Target, the sensor histidine kinase NatK-like C-terminal domain-containing protein from Clostridium: MDNNDIESAEKYLKKITKSVESLNLKVNTGNPFADAVISEKYNICINKNIEFKCNVKIPPNFKIDPFDLCILLANALDNAIEASDKIAQKNMLKFIHIRTILNKSFIIFEIKNSILGYLSENNLTTSKDDASNHGLGLLIIKNTANKYLGTTYIETSENLFTLNIMLQT

Starting nanobody, numbered sequentially along the chain: QVQLQESGGGLVQAGGSLRLSCVASGRDLSSNLNVWFRQAPGKERKFVAAILKGYTHEAESVKGRFTISRDNAKNTVHLQMNSLKPEDTAVYYCHSFDISKSKEYWGKGTQVTVSS

The two are predicted to dock like this:
Amino acid sequence: MDNNDIESAEKYLKKITKSVESLNLKVNTGNPFADAVISEKYNICINKNIEFKCNVKIPPNFKIDPFDLCILLANALDNAIEASDKIAQKNMLKFIHIRTILNKSFIIFEIKNSILGYLSENNLTTSKDDASNHGLGLLIIKNTANKYLGTTYIETSENLFTLNIMLQT
Amino acid sequence: QVQLQESGGGLVQAGGSLRLSCVASGRDLSSNLNVWFRQAPGKERKFVAAILKGYTHEAESVKGRFTISRDNAKNTVHLQMNSLKPEDTAVYYCHSFDISKSKEYWGKGTQVTVSS
């Protein structure tokens, strides 16, 4: 087997490995629109070596327009991916964890991600490298939460950013 | 560059039917979230129906009367509107959302007017 055969086999194996990793996540939130968004963002996380965990359950009687749900989740996960992808230190874990917290009156989407450095909770949206994309994403999330009589809340600790999105059910 | 073009609007009597079409150029929409919105004069734009990979959802106010569908071969999204009521009078907008890139595309809208 010459070097060209080895390189071709390595390319093919890498392609298969990525395809298998994409198929290993079985997202079943109970909402097919949420499943599609989370699956697409998981595939991006694989390509960026970001560890991703999903514990999202959406009650079937939760009345949210599919567009609002998709926009909210896509923008929240994009923000988390962008922030985690900025971590250049090889000894730091890049991760995202999304889950739901439910009660009778509301659903909370909690999105945690790794960050590099410390930002005050109030400065996150004003101290950004790409103001047009980052600021629009958080504004869209806040506007969507308000439509469902909800709110957003951000917590920051050492190397951890948490976005909470509360919607009334 | 993606452009969306709506067609099939017009004037119809209450109880009648219309079929809206939204044709996309420039990009395949088959894996996108595709949505119809409507906006009555002086009111906010409202969700009407969505389709994603064969899953559909229609707003409660139109459920059972409107059906969203997609023709992937023609890169076209349809809204079949039956049992039309005067309160369905609005400009109907086609919308497509690219989930991977989180990018929205809007049509220019088509007028639907339902007379008593």

All structures and binding outcomes here were predicted, not measured.

## Variant 1: H57Y

The complex with H57Y was predicted to be tighter than with the starting design, and this variant became the reference. In CDR2, both histidine and tyrosine packed against target F33 and P66. The larger aromatic ring may have covered these nonpolar side chains better.

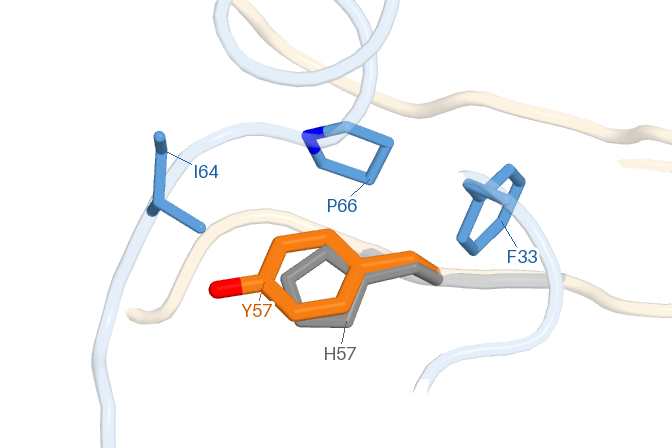
H57Y near target F33, I64 and P66, with the old side chain gray, the new one orange and target residues blue. Each close-up shows one of several predicted models, with close polar atoms joined by dashes; the description keeps to bonds found in a majority of the models.

## Variant 2: I99T

I99T had a strongly unfavorable predicted effect on binding. In CDR3, isoleucine had packed against target V37 and E40, with a backbone hydrogen bond to K41. Threonine kept the V37 and K41 contacts but hydrogen-bonded to E40 instead, while binder S102 lost its bond to K41. A polar contact apparently could not replace nonpolar bulk.

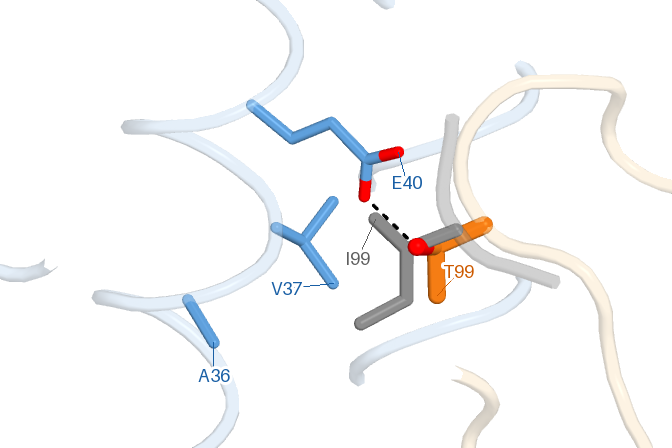
I99T near target A36, V37 and E40.

## Variant 3: S100N

The binder with S100N underperformed the reference in the prediction. This CDR3 residue kept its packing on target E40 and its backbone bond to K41, and added a hydrogen bond to E40. Binder F47 also reached target F67. These gains did not explain the decline.

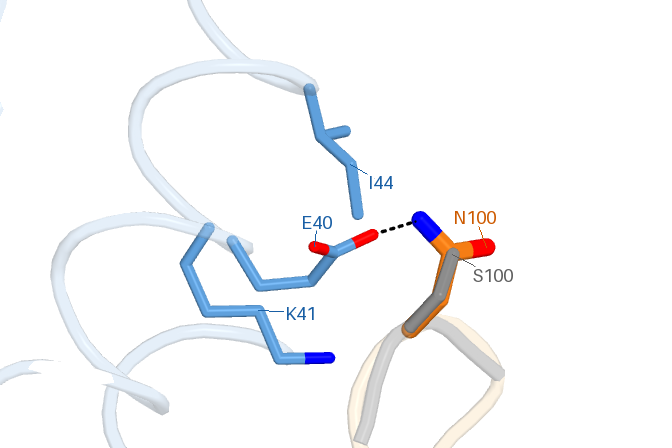
S100N near target E40, K41 and I44.

## Variant 4: I51K

The modelled effect of I51K was a reduction in binding relative to the reference. This CDR2 isoleucine had only grazed target F33, and lysine made no lasting target contact. Binder S100 also stopped packing on target E40. Position 51 usually faces a nanobody's core, so a charge there may have unsettled the loop.

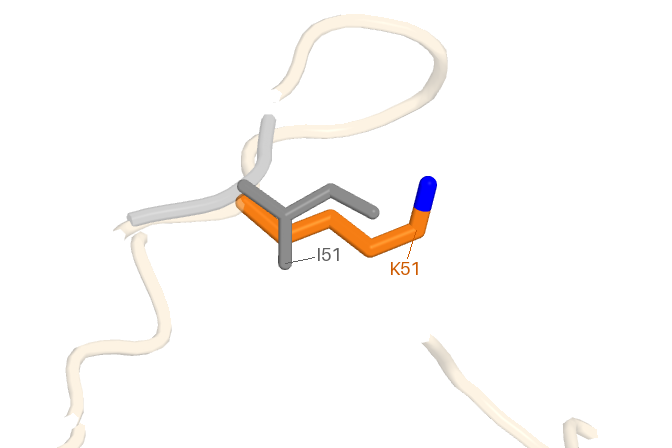
I51K, with no target residue close enough to be drawn.

## Variant 5: S102W

The S102W variant was predicted to lose much of its affinity. The CDR3 serine had hydrogen-bonded to target K41 and D78, whereas tryptophan yielded no reliable pose. Its large ring was probably too bulky for this polar site.

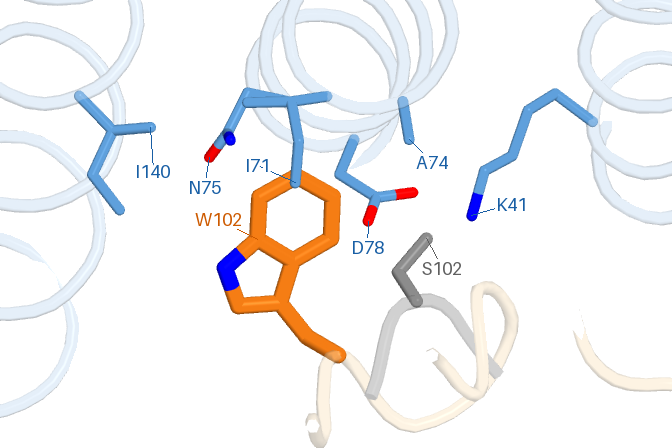
S102W near target K41, I71, A74, N75, D78 and I140.

## Variant 6: S102R

The modelled complex with S102R was looser than with the reference. Arginine packed on target A74, N75 and D78, hydrogen-bonded to N75 and formed salt bridges with D78 and E82, but lacked serine's bond to K41. Binder F97 gained target F67, while binder E104 lost target I71. The salt bridges apparently did not compensate for losing a compact link between K41 and D78.

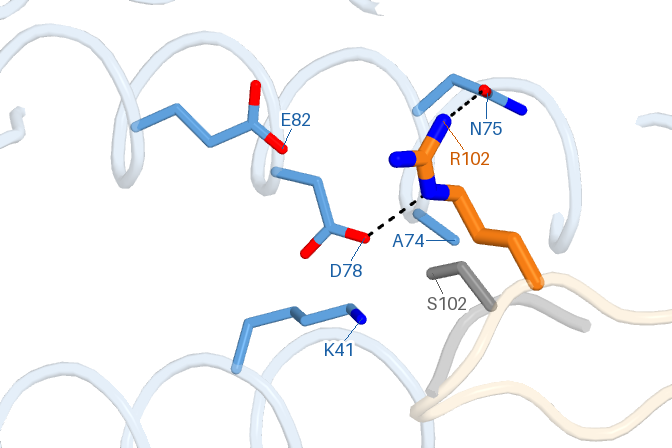
S102R near target K41, A74, N75, D78 and E82.

## Variant 7: L33I

L33I came out as highly unfavorable for predicted binding. The CDR1 leucine had packed against target F33 and C70. Isoleucine kept only C70, though binder A50 picked up target F33. The isomers are equally large, so branching closer to the backbone probably spoiled the fit.

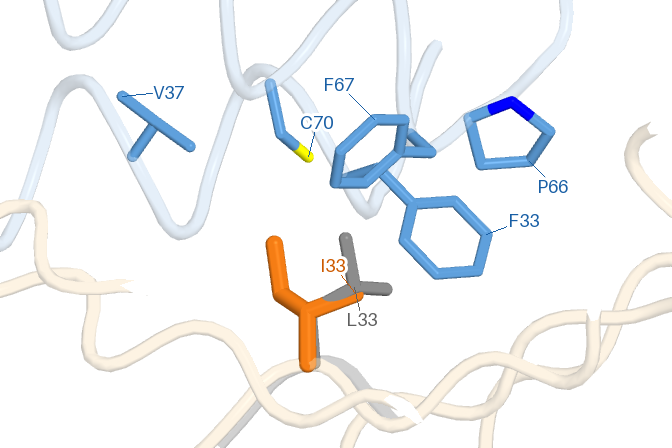
L33I near target F33, V37, P66, F67 and C70.

## Variant 8: I99L

The binder with I99L was predicted to outbind the reference, and replaced it, carrying H57Y forward. Leucine retained isoleucine's contacts with target V37, E40 and K41 and also reached A36 and C70, although binder E104 lost target I71. Branching farther from the backbone seemed to fill the space between these helical residues better.

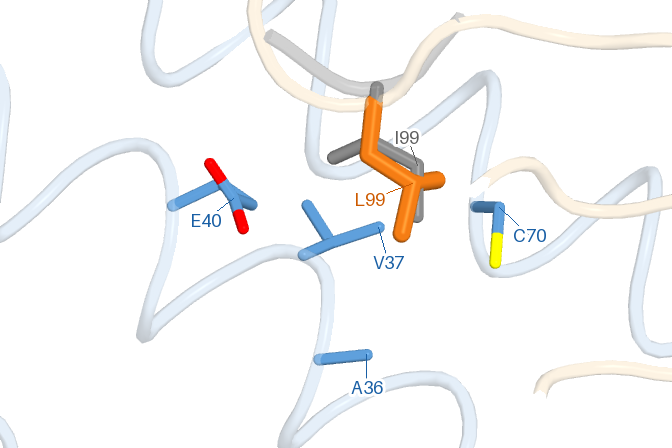
I99L near target A36, V37, E40 and C70.

## Variant 9: S102G

Judged against the reference, S102G caused a large reduction in computed binding. No dependable pose emerged. Glycine removed the hydroxyl that had engaged target K41 and D78, and may also have made CDR3 too flexible.

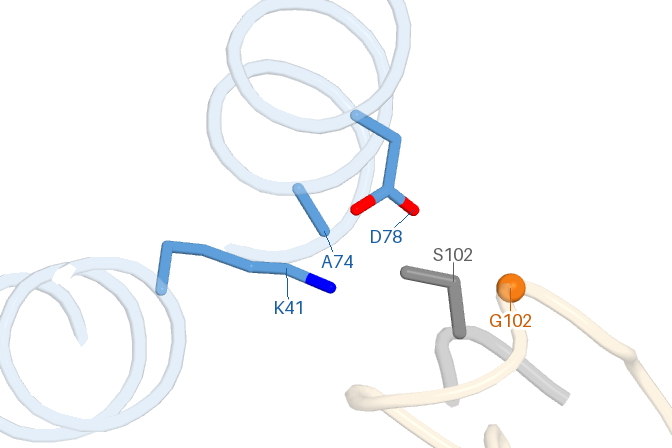
S102G near target K41, A74 and D78.

## Variant 10: V35I

The V35I variant was expected to lose substantial affinity. Both residues at this CDR1 position packed on target F67, but with isoleucine present, binder L33 no longer did. The extra carbon may have crowded an already snug space around that ring.

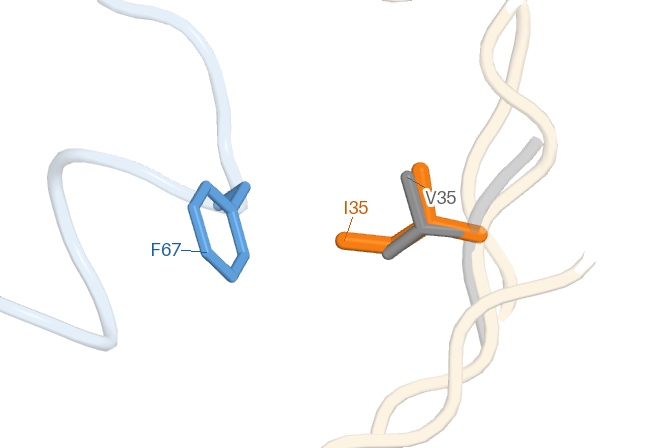
V35I near target F67.

## Variant 11: S102N

The complex with S102N was predicted to be far looser than with the reference. Like serine, asparagine hydrogen-bonded to target K41 and D78, and it added packing on A74. The contacts did not account for the loss, though the longer amide may have needed an awkward geometry to make them.

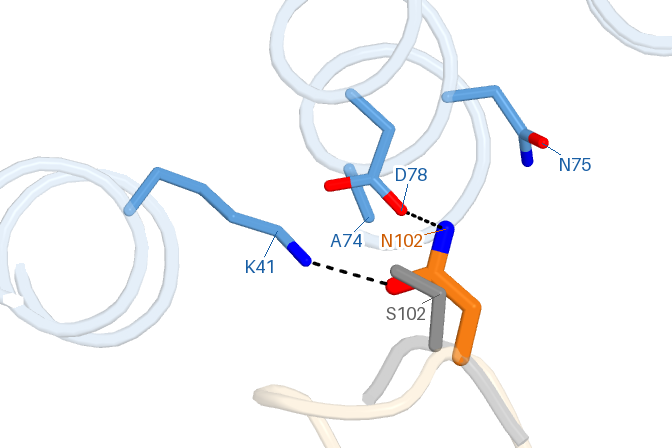
S102N near target K41, A74, N75 and D78.

## Variant 12: L99K

The computed effect of L99K on binding was very unfavorable. Leucine had nestled among target A36, V37, E40 and C70, but the lysine variant could not be placed reliably. Despite the nearby acidic E40, a charge probably suited this largely nonpolar site poorly.

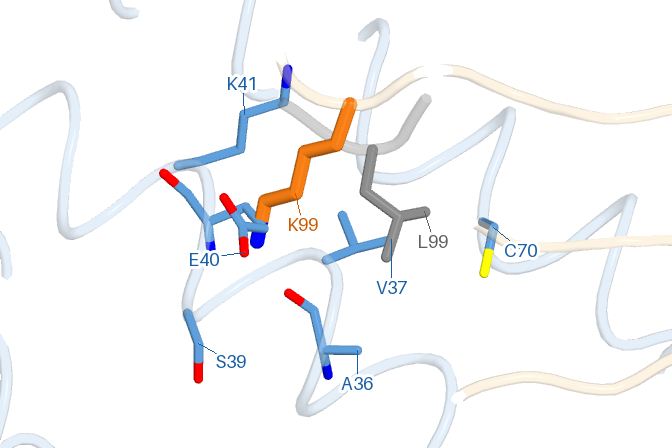
L99K laid onto the earlier design's pose, near target A36, V37, S39, E40, K41 and C70.

## Variant 13: L33W

The binder with L33W fell far short of the reference in predicted binding. Leucine had contacted target F33, F67 and C70 in that design, while tryptophan left the pose uncertain. Its rigid double ring likely exceeded the available space.

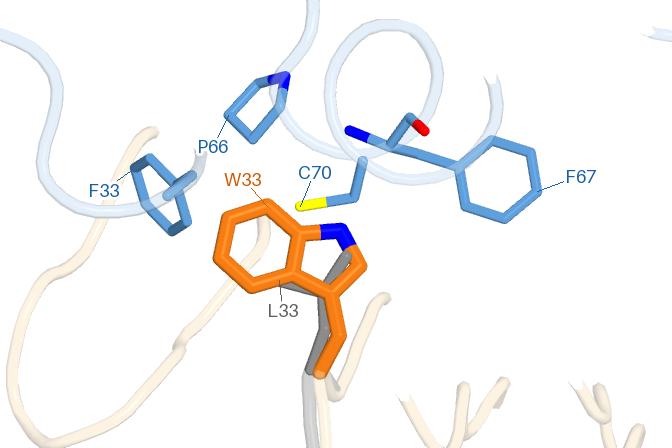
L33W laid onto the earlier design's pose, near target F33, P66, F67 and C70.

## Variant 14: F97T

The predicted effect of F97T was a steep reduction in binding from the reference. The CDR3 phenylalanine had lain against target C70, I71 and A74, and threonine gave no trustworthy pose. A small polar side chain presumably left this nonpolar helix face uncovered.

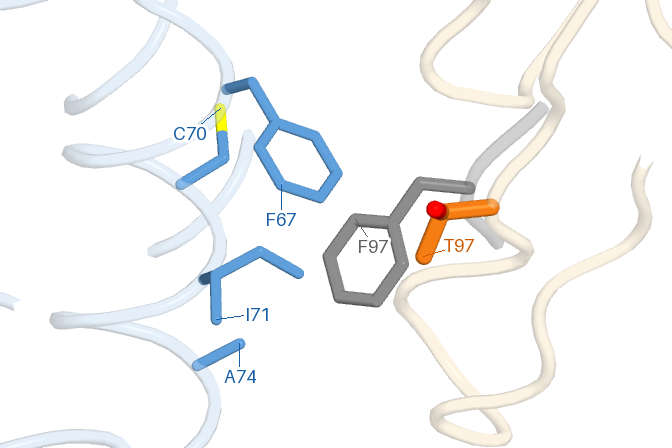
F97T near target F67, C70, I71 and A74.

## Variant 15: F97I

The F97I variant was also predicted to lose affinity heavily. Again no pose was well defined. Isoleucine is nonpolar, so covering target C70, I71 and A74 seemed to require phenylalanine's reach or flat shape as well.

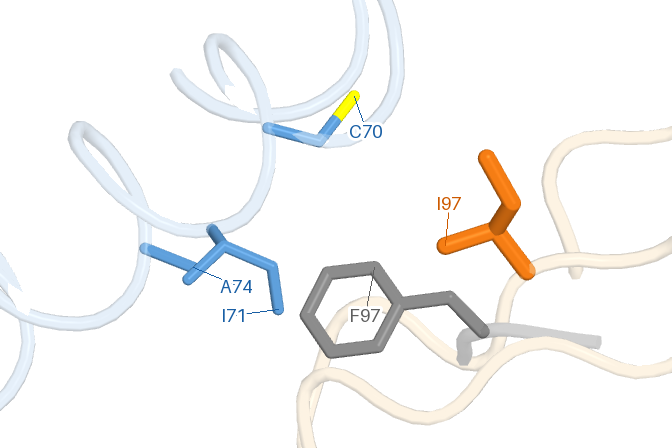
F97I near target C70, I71 and A74.

## Variant 16: S102T

The modelled complex with S102T was tighter than with the reference, so the mutation joined H57Y and I99L in a new reference. Threonine preserved the hydrogen bonds to target K41 and D78 and packed on A74, while binder Y55 gained target F33. Asparagine had reached the same partners at position 102, so the advantage probably lay in keeping a hydroxyl at serine's distance from the backbone while adding only a methyl group.

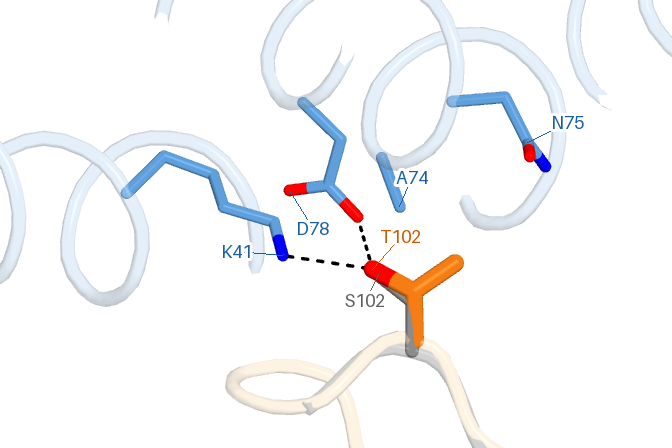
S102T near target K41, A74, N75 and D78.

## Variant 17: F97Y

F97Y registered as strongly unfavorable for predicted binding. Tyrosine stayed on target C70 and I71 but lost A74. Binder Y55 also lost target F33, and binder L99 and S100 stopped packing on target E40. The added hydroxyl may have shifted the ring and, with it, the surrounding loops.

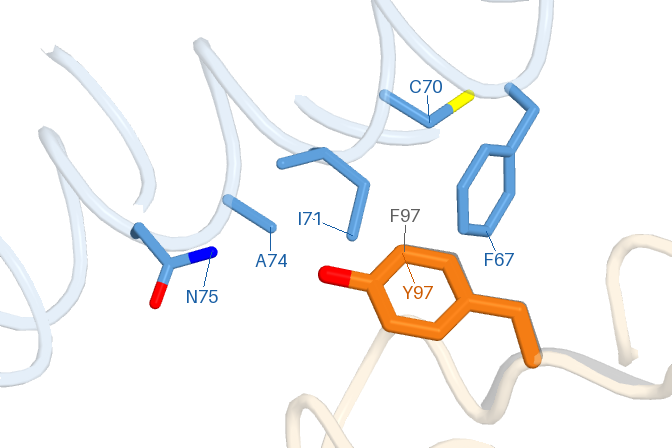
F97Y near target F67, C70, I71, A74 and N75.

## Variant 18: L33V

The binder with L33V was predicted to underperform the reference by a wide margin. Valine touched target F33 but no longer reached F67 or C70. Binder A50 gained target F33, while binder Y55 lost it and binder S100 lost its packing on target E40. Like isoleucine, valine branches near the backbone and probably lacked leucine's reach.

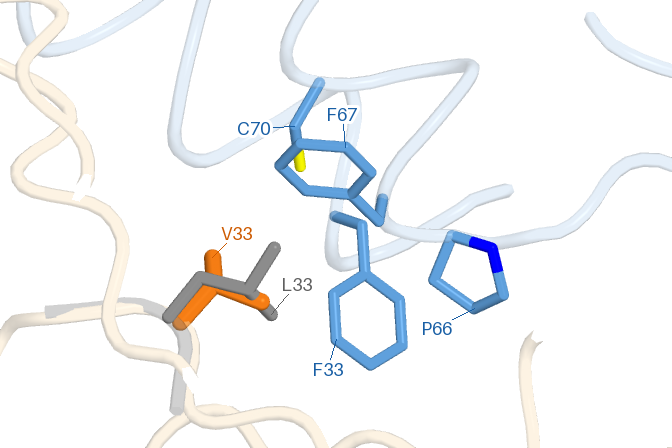
L33V near target F33, P66, F67 and C70.

## Final design

The best design combined H57Y, I99L and S102T. It had a confidently modelled interface and was predicted to bind far better than the starting nanobody.

Final sequence: QVQLQESGGGLVQAGGSLRLSCVASGRDLSSNLNVWFRQAPGKERKFVAAILKGYTYEAESVKGRFTISRDNAKNTVHLQMNSLKPEDTAVYYCHSFDLSKTKEYWGKGTQVTVSS

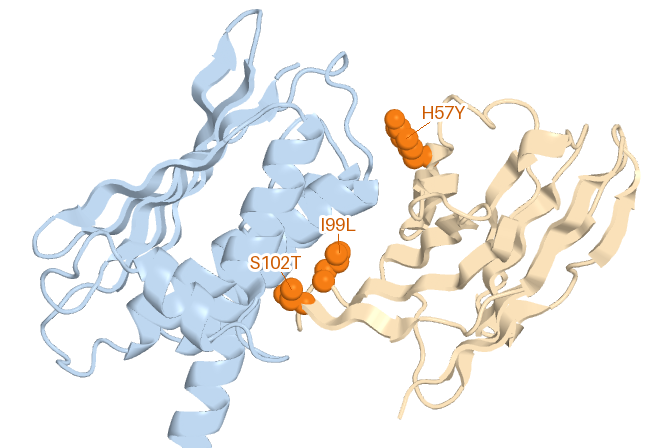
The whole final complex, with the target pale blue, the binder pale orange and the side chains that differ from the start as orange spheres.

## What the predictions favored

The predictions favored closely fitted nonpolar side chains over the target's helical surface. Binder position 33 preferred leucine against target F33, F67 and C70, and position 97 preferred phenylalanine on target C70, I71 and A74. Leucine did best at 99, reaching target A36, V37, E40 and C70, and tyrosine did better than histidine at 57, over target F33 and P66. Binder F37, F47, A50, L52, Y55, H95 and E104 completed the interface but were not varied.

At the polar edge, the predictions favored small hydroxyl side chains. Threonine did best at binder position 102, linking target K41 and D78. Serine was preferred to asparagine at 100, where the backbone, like that of 99, bonded to target K41.

The models argued against branching near the backbone or excess bulk at binder position 33, enlarging V35, and placing lysine at 51. They also disfavored smaller residues or an added hydroxyl at 97, polar or charged residues at 99, and glycine or anything larger than threonine among the residues tried at 102. Extra hydrogen bonds and salt bridges did not by themselves improve predicted binding.